The target is a MerR family transcriptional regulator from Gammaproteobacteria, and the sequence used here may represent just one domain of it.

Target sequence: MVKSETRIEGVVMDEGFVVTLAELTQLCGSSGRTLQLLVGEGVLRPRAGGAPGEWRFDGVAVQRARRALRLRHDLELNLSGTALALDLLDELEALRERIRALEHQLGTLGGRDRG

The binder is a nanobody (VHH) with this starting sequence: EVQLVESGGGLVQPGRSLTLSCAASGFTFDEAMMGWYRQAPGKQRELVAAIWDDLTLYADSVKGRFTISRDNAKNSIYLQMNSLRPEDTALYYCAKSPNGDAVPNFFSGELYWGQGTQVTVSS

This is the structural model for those sequences.
Amino acid sequence: MVKSETRIEGVVMDEGFVVTLAELTQLCGSSGRTLQLLVGEGVLRPRAGGAPGEWRFDGVAVQRARRALRLRHDLELNLSGTALALDLLDELEALRERIRALEHQLGTLGGRDRG
Amino acid sequence: EVQLVESGGGLVQPGRSLTLSCAASGFTFDEAMMGWYRQAPGKQRELVAAIWDDLTLYADSVKGRFTISRDNAKNSIYLQMNSLRPEDTALYYCAKSPNGDAVPNFFSGELYWGQGTQVTVSS
């Protein structure tokens, strides 16, 4: 019997799994106030709820919260600076994705027989 | 080197219970974030339950019915599944965060996976 570890890359996170603000504070090692400020800055967007006690966050939000807090700490940014840095990183990734798509199109054009 | 071995799956009638086990090796067990995913035919894998330190997390669809637990002495996690329904039918995978910062790595979508154990709930 062949036994090996298996690693699945690119798994899409299921949007049905959500955490509360209290759980997010534990996952992030942060305060509820800091996380509420990240929501106010648009860094985090709860899936549901108006009041903080009703908020729900998905796995993407967990990743984003931890990334935001690490950037804030490592670069000594205030919350507004953290939000800006994350917005810029999002835009950079979107542009890189577009470049990869265009390079694929150029490779396809260079190698294809157009009908 | 990382190994995750699931067991405990089977065919059961609706309303019954099963306990899944995942034996782990090849890493520092106490520091990992681990969990159970499931994949029904034709669907994406979905997170069912996760455990990190003293925190347990559950998908809404299983809250109150499933319980994840950890036994550090046996390097194992467990999933107690009560009140099983046909929609719980799936291949259940044990998963572990990659090395490094366990929490964001667990939610990255790139995880160490076991081979899975089948749970079938049918009359």

Both chains are numbered sequentially, without an antibody numbering scheme. The site spans the target's extended N-terminal segment around V11, the loop residues M13, F17 and V19, and a helical surface that includes L27, V62, Q63 and R66. The nanobody meets it with CDR2, CDR3 and part of its framework. All structures and binding outcomes described here are computed, and none has been measured. Each mutant is made from the running best, initially the starting nanobody, and compared with it.

L57R replaces a CDR2 leucine that rests against target F17, V19, E23 and L27. The mutant ranks lower and is set aside. It cannot be placed reliably on the target, but a long, charged side chain is probably ill suited to this largely nonpolar patch.

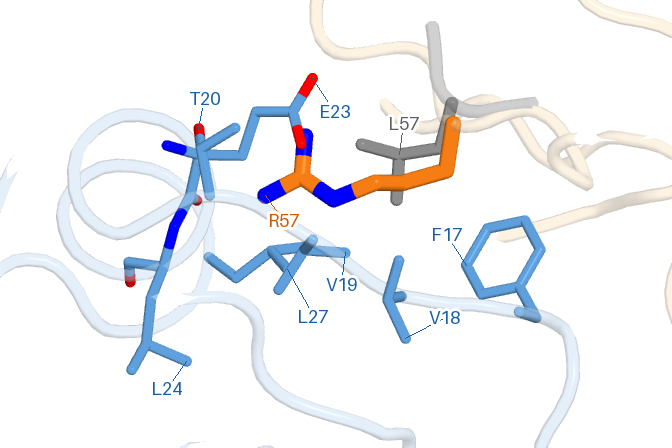
L57R laid onto the earlier pose, with the old side chain in gray, the new one in orange and target residues, including F17, V19, E23 and L27, in blue. Throughout, dashed lines are the polar contacts of just the one model drawn; only those that persist from model to model count as bonds in the text.

V103L+L111E alters two CDR3 residues: the valine lies against target L27 and R66, while the leucine grazes target R7 and I8. Predicted binding is reduced. No dependable binding geometry emerges, and either the extra bulk or the new charge could be responsible.

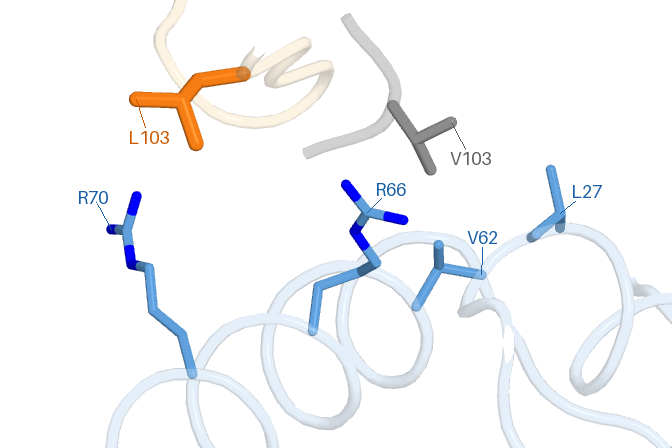
V103L laid onto the earlier pose, near target L27, V62, R66 and R70.

P104A replaces a CDR3 proline in contact with target R66. It comes out ahead in the prediction and becomes the running best. Alanine keeps that contact, and binder R45 now meets target V11. Removing the proline ring may let the loop settle more comfortably.

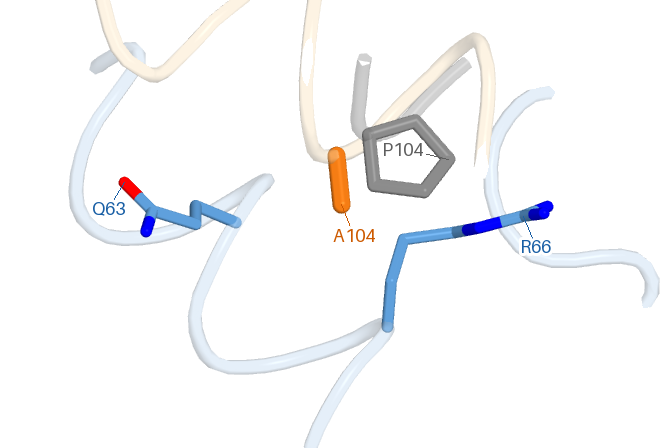
P104A beside target Q63 and R66.

G109D+Y112T changes a glycine whose backbone hydrogen-bonds to that of target V11 and a tyrosine lying against target T6 and I8. Predicted binding is essentially unchanged, and the pair is not kept. Both new residues make only glancing contact, but binder M33 and Q44 reach target L27 and V12, respectively, and binder E110 forms a salt bridge with target R7. These gains may offset the losses.

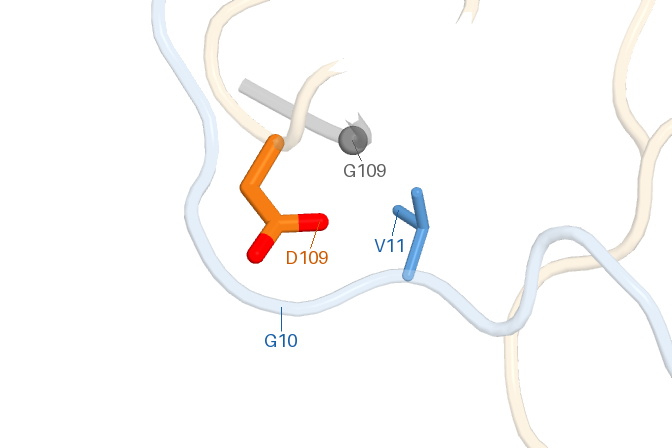
G109D beside target G10 and V11.

V103I+F107T+S108T replaces the valine beside target L27 and R66, a phenylalanine set among target M13, F17, G59 and V62, and a serine that brushes target Q63. The mutant ranks lower. It adopts a different pose, with the isoleucine occupying much of the phenylalanine's former site and both threonines near target E15. The shift suggests that this hydrophobic site draws in another side chain once the ring is gone.

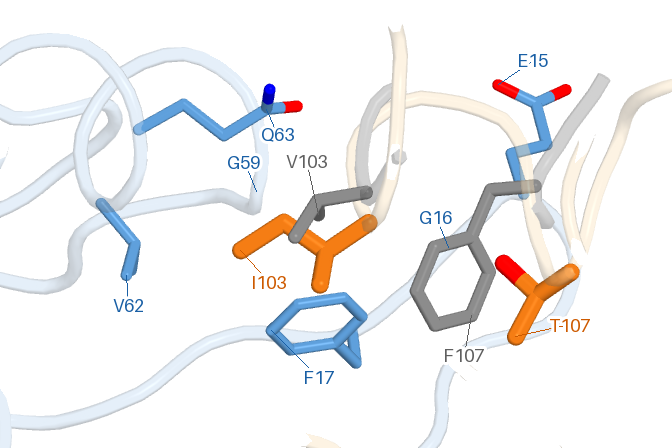
F107T and V103I, with the old binder laid onto the new pose, near target E15, F17, G59, V62 and Q63.

L55F+G109N exchanges a CDR2 leucine touching target Q26 and L27, along with the glycine bonded to target V11. It comes out behind in the prediction. The phenylalanine adds contact with target E23, but the asparagine loses the backbone bond, and binder R45 and W113 both leave target V11. Loosening around that residue is a plausible cause, although the replacements cannot be separated.

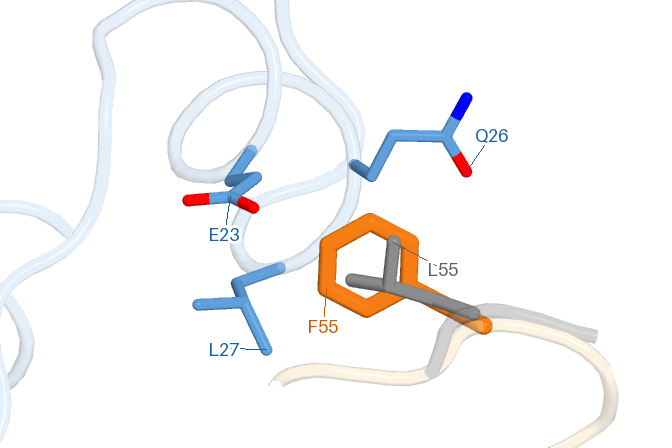
L55F beside target E23, Q26 and L27.

L57R+A59T+P98L changes the leucine on the target's F17 and V19 patch, an alanine just reaching target F17, and a CDR3 proline with no lasting contact. Predicted binding is greatly reduced, and the placement is uncertain. The arginine probably contributes, since it is unfavorable alone, and the larger drop suggests a further cost from one or both companions.

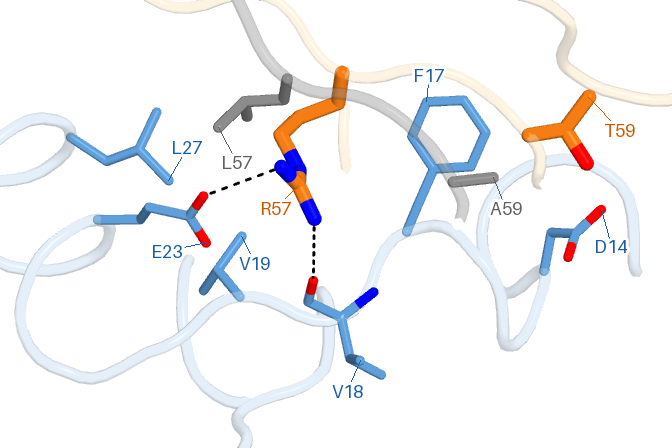
L57R and A59T near target D14, F17, V19, E23 and L27.

S108R lengthens the CDR3 serine at the edge of target Q63. The mutant ranks about level with the running best, which stays in place. Arginine lies against Q63 and hydrogen-bonds to it, the backbone of binder F107 bonds to the same residue, and binder P98 meets target I8. The cost of ordering a flexible side chain may cancel these gains.

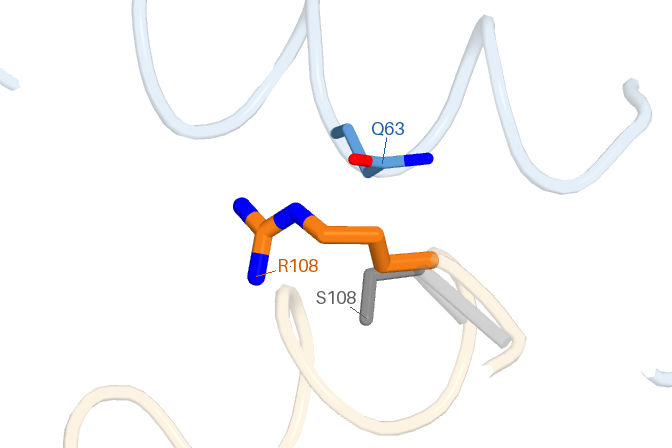
S108R beside target Q63.

P98L+D101Y+F107S replaces the proline that lacks steady contact, an aspartate forming salt bridges with target R66 and R70, and the phenylalanine among target M13, F17, G59 and V62. It falls far behind in the prediction, with no trustworthy pose. The simultaneous loss of charge pairing and a large hydrophobic contact is the likely reason.

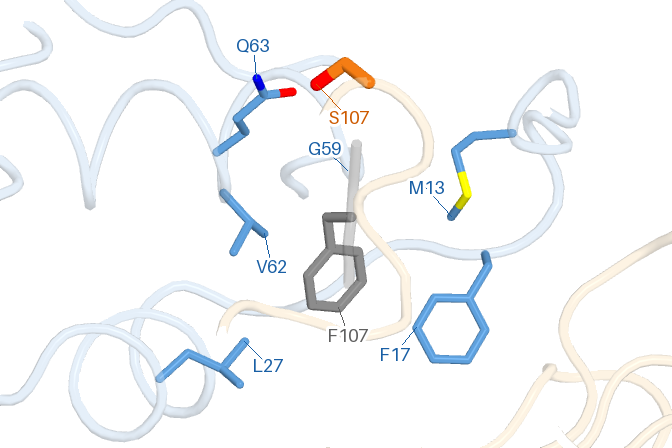
F107S laid onto the earlier pose, near target M13, F17, G59 and V62.

D53Q+P98A alters a residue in CDR2 and another in CDR3, neither of which consistently touches the target. Predicted binding is improved, and both replacements join P104A in the running best. The new residues also lack steady contacts, while binder M33 gains target L27 and binder R45 loses target V11. These contacts do not explain the improvement, which may arise indirectly from charge or loop conformation.

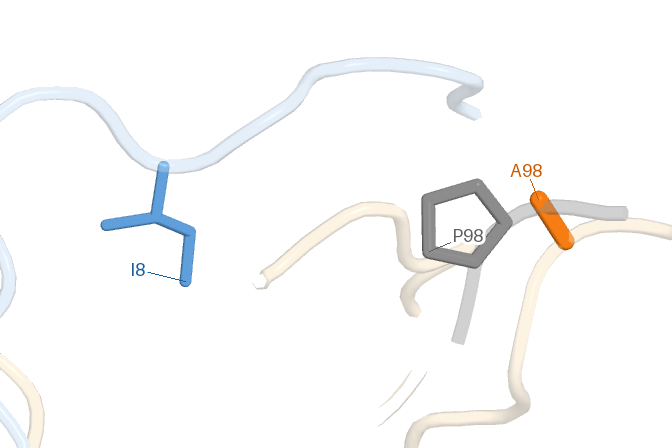
P98A near target I8.

D101I+G109A+Y112F replaces the aspartate paired with target R66, together with a glycine and a tyrosine that have no persistent contacts in this running best. The mutant ranks far lower and has no well-defined position on the target. Because isoleucine cannot pair with arginine, the lost salt bridge is the leading explanation, though it is not isolated.

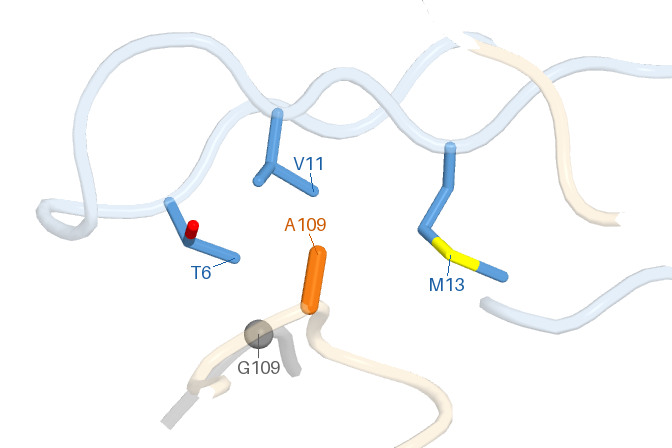
G109A near target T6, V11 and M13.

D54T+S108R+L111Y changes the serine now resting on target Q63, plus an aspartate and a leucine without steady contacts. It comes out ahead in the prediction, and all three replacements are carried forward. The threonine skims target Q26, the arginine hydrogen-bonds to target Q63, and the tyrosine covers target V11 while its backbone bonds to that of target E9. Binder F106 and F107 gain target M13 and V19, respectively, although binder L57 loses target L27. Since S108R alone makes little difference earlier, the gain probably requires at least one of its partners.

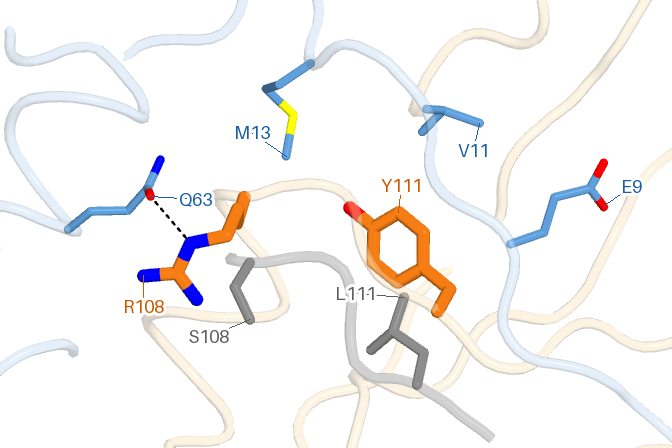
L111Y and S108R with target E9, V11, M13 and Q63.

T56R replaces a CDR2 threonine that has no regular partner on the target. Predicted binding is about the same, and the replacement is not retained. The arginine finds no partner either, suggesting that this position points away from the interface.

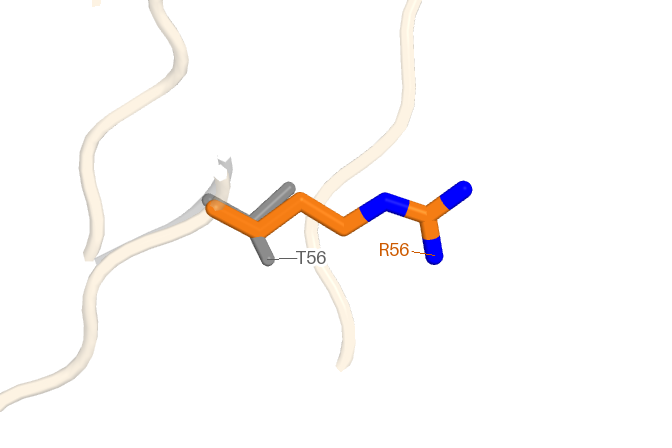
T56R, with no target residue close enough to be drawn.

L57A shortens the leucine that now contacts target F17, V19 and E23. The mutant ranks far lower. Its pose is unresolved, but a methyl group is presumably too small to cover the surface that leucine buries.

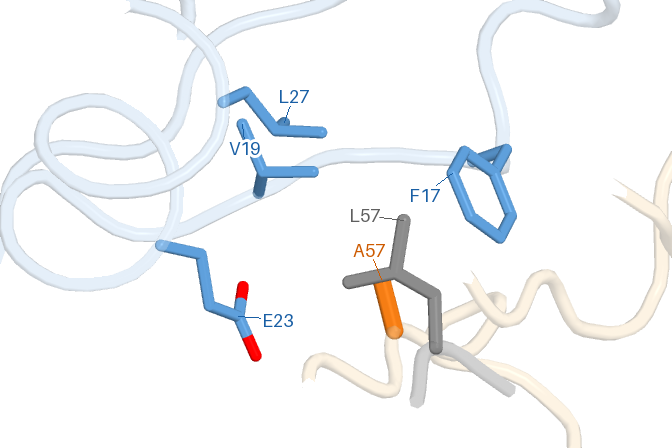
L57A with target F17, V19, E23 and L27.

T54D+G100E restores aspartate in place of the threonine skimming target Q26 and replaces a CDR3 glycine with no stable contact. Predicted binding is sharply reduced. Neither acidic residue engages the target steadily, and binder F107 loses target V19 while binder R45 gains a salt bridge to target E9. The contacts hardly account for so large a drop; added negative charge or the loss of glycine's backbone freedom might.

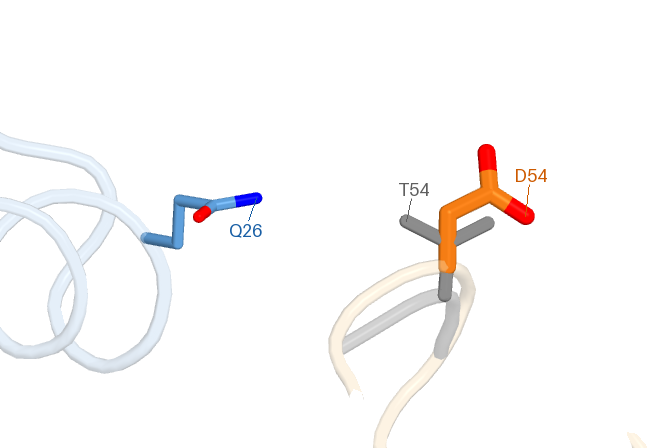
T54D near target Q26.

L57N puts an amide in place of the leucine against target F17, V19 and E23. It comes out far behind in the prediction. Asparagine keeps F17 and hydrogen-bonds to the backbone of target V18, but gives up the other contacts. Binder A50 and F106 gain target F17, whereas binder L47, L55 and D101 lose their links to target M13, Q26 and R70, respectively. Taken with the arginine and alanine mutants, this suggests that the position needs both bulk and nonpolar character.

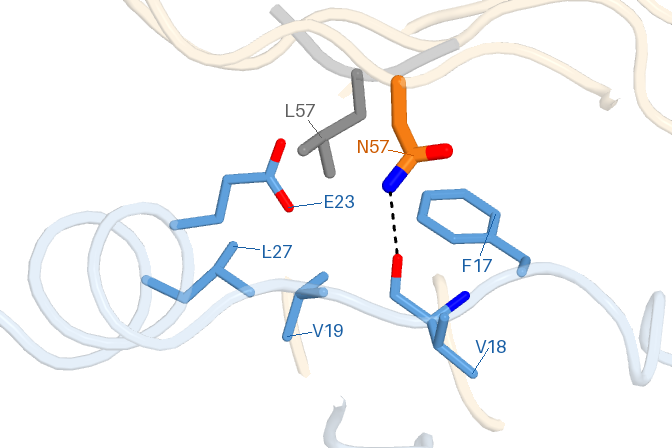
L57N with target F17, V18, V19, E23 and L27.

W52T+F107N+R108L replaces a CDR2 tryptophan that touches target L27 and bonds to the backbone of target Q26, the phenylalanine now surrounded by target M13, F17, V19, L27, G59 and V62, and the arginine bonded to target Q63. The mutant ranks far lower, and no reliable complex is predicted. Removing both aromatic rings probably strips away much of the buried surface, although the individual costs are unknown.

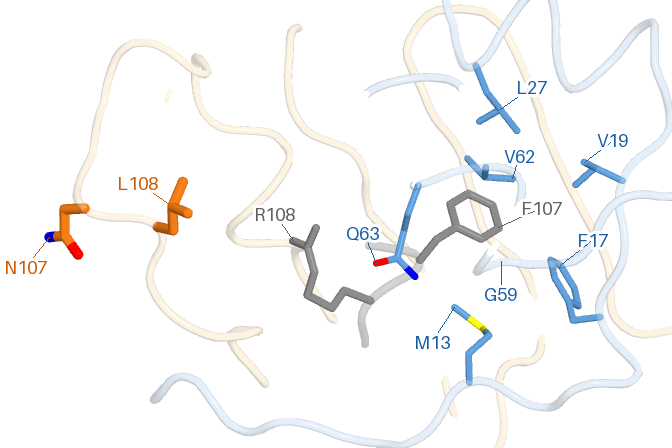
F107N and R108L laid onto the earlier pose, near target M13, F17, V19, L27, V62 and Q63.

V103A trims the valine lying against target L27 and R66. Predicted binding is greatly reduced. Alanine retains only R66, while binder F107 loses target V19 and binder R108 loses its hydrogen bond to target Q63. The valine's branches therefore seem both to reach L27 and to brace the neighboring part of CDR3.

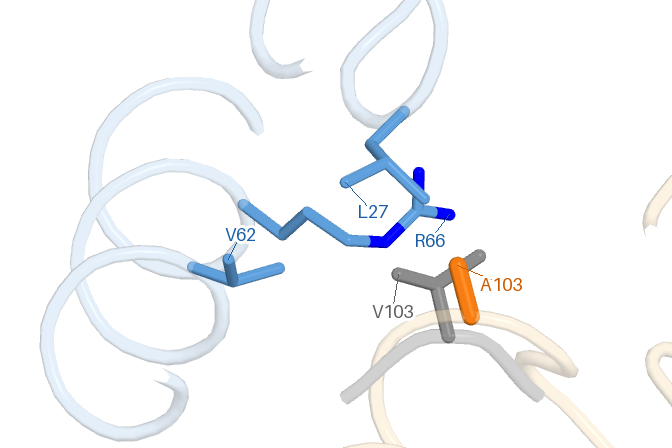
V103A with target L27, V62 and R66.

Q53D+Y111L returns two positions to their starting residues, replacing a glutamine without steady contact and the tyrosine that engages target E9 and V11. The mutant ranks lower. The aspartate has no steady partner, and the leucine merely grazes target R7 and I8. Binder F106 and F107 lose target M13 and V19, while binder L57 regains target L27. This reversal of earlier contact changes points to a role for the tyrosine, although the restored charge may also matter.

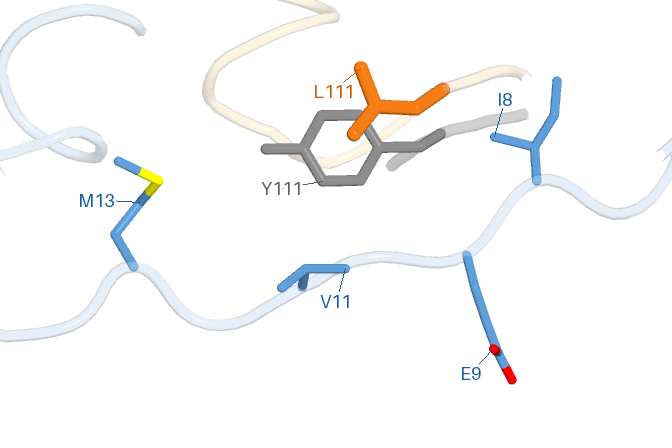
Y111L with target I8, E9, V11 and M13.

The overall best design carries D53Q+D54T+P98A+P104A+S108R+L111Y. It ranks far higher than the starting nanobody, and its interface is predicted with moderate confidence.

Final sequence: EVQLVESGGGLVQPGRSLTLSCAASGFTFDEAMMGWYRQAPGKQRELVAAIWQTLTLYADSVKGRFTISRDNAKNSIYLQMNSLRPEDTALYYCAKSANGDAVANFFRGEYYWGQGTQVTVSS

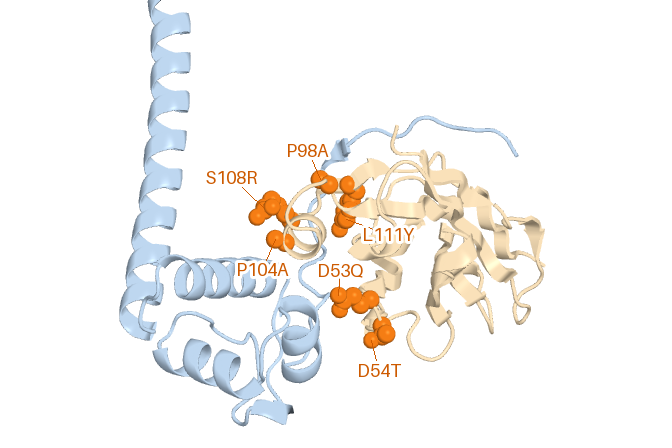
The whole final complex, with the target in pale blue, the binder in pale orange and side chains that differ from the start as orange spheres.

The predictions favor a binder that covers the target's nonpolar surface around F17, V19 and L27. The clearest evidence is for leucine at binder position 57 and valine at 103, where trimming either to alanine is very costly. Aromatic residues at binder positions 52 and 107, and an aspartate at 101 facing target R66 and R70, also appear to carry the interface, though they are changed only in combinations.

Along the target's N-terminal segment, the favored design makes backbone hydrogen bonds through binder G109, Y111 and W113, with the rings of Y111, Y112 and W113 lying against the target. Alanine is preferred to proline at binder position 104, whereas arginine at 108 reaches target Q63 without a clear benefit of its own. The predictions argue against small, polar or charged residues at 57, a smaller residue at 103, and combinations that remove the ring at 107, remove the charge at 101 or place acids at both 54 and 100.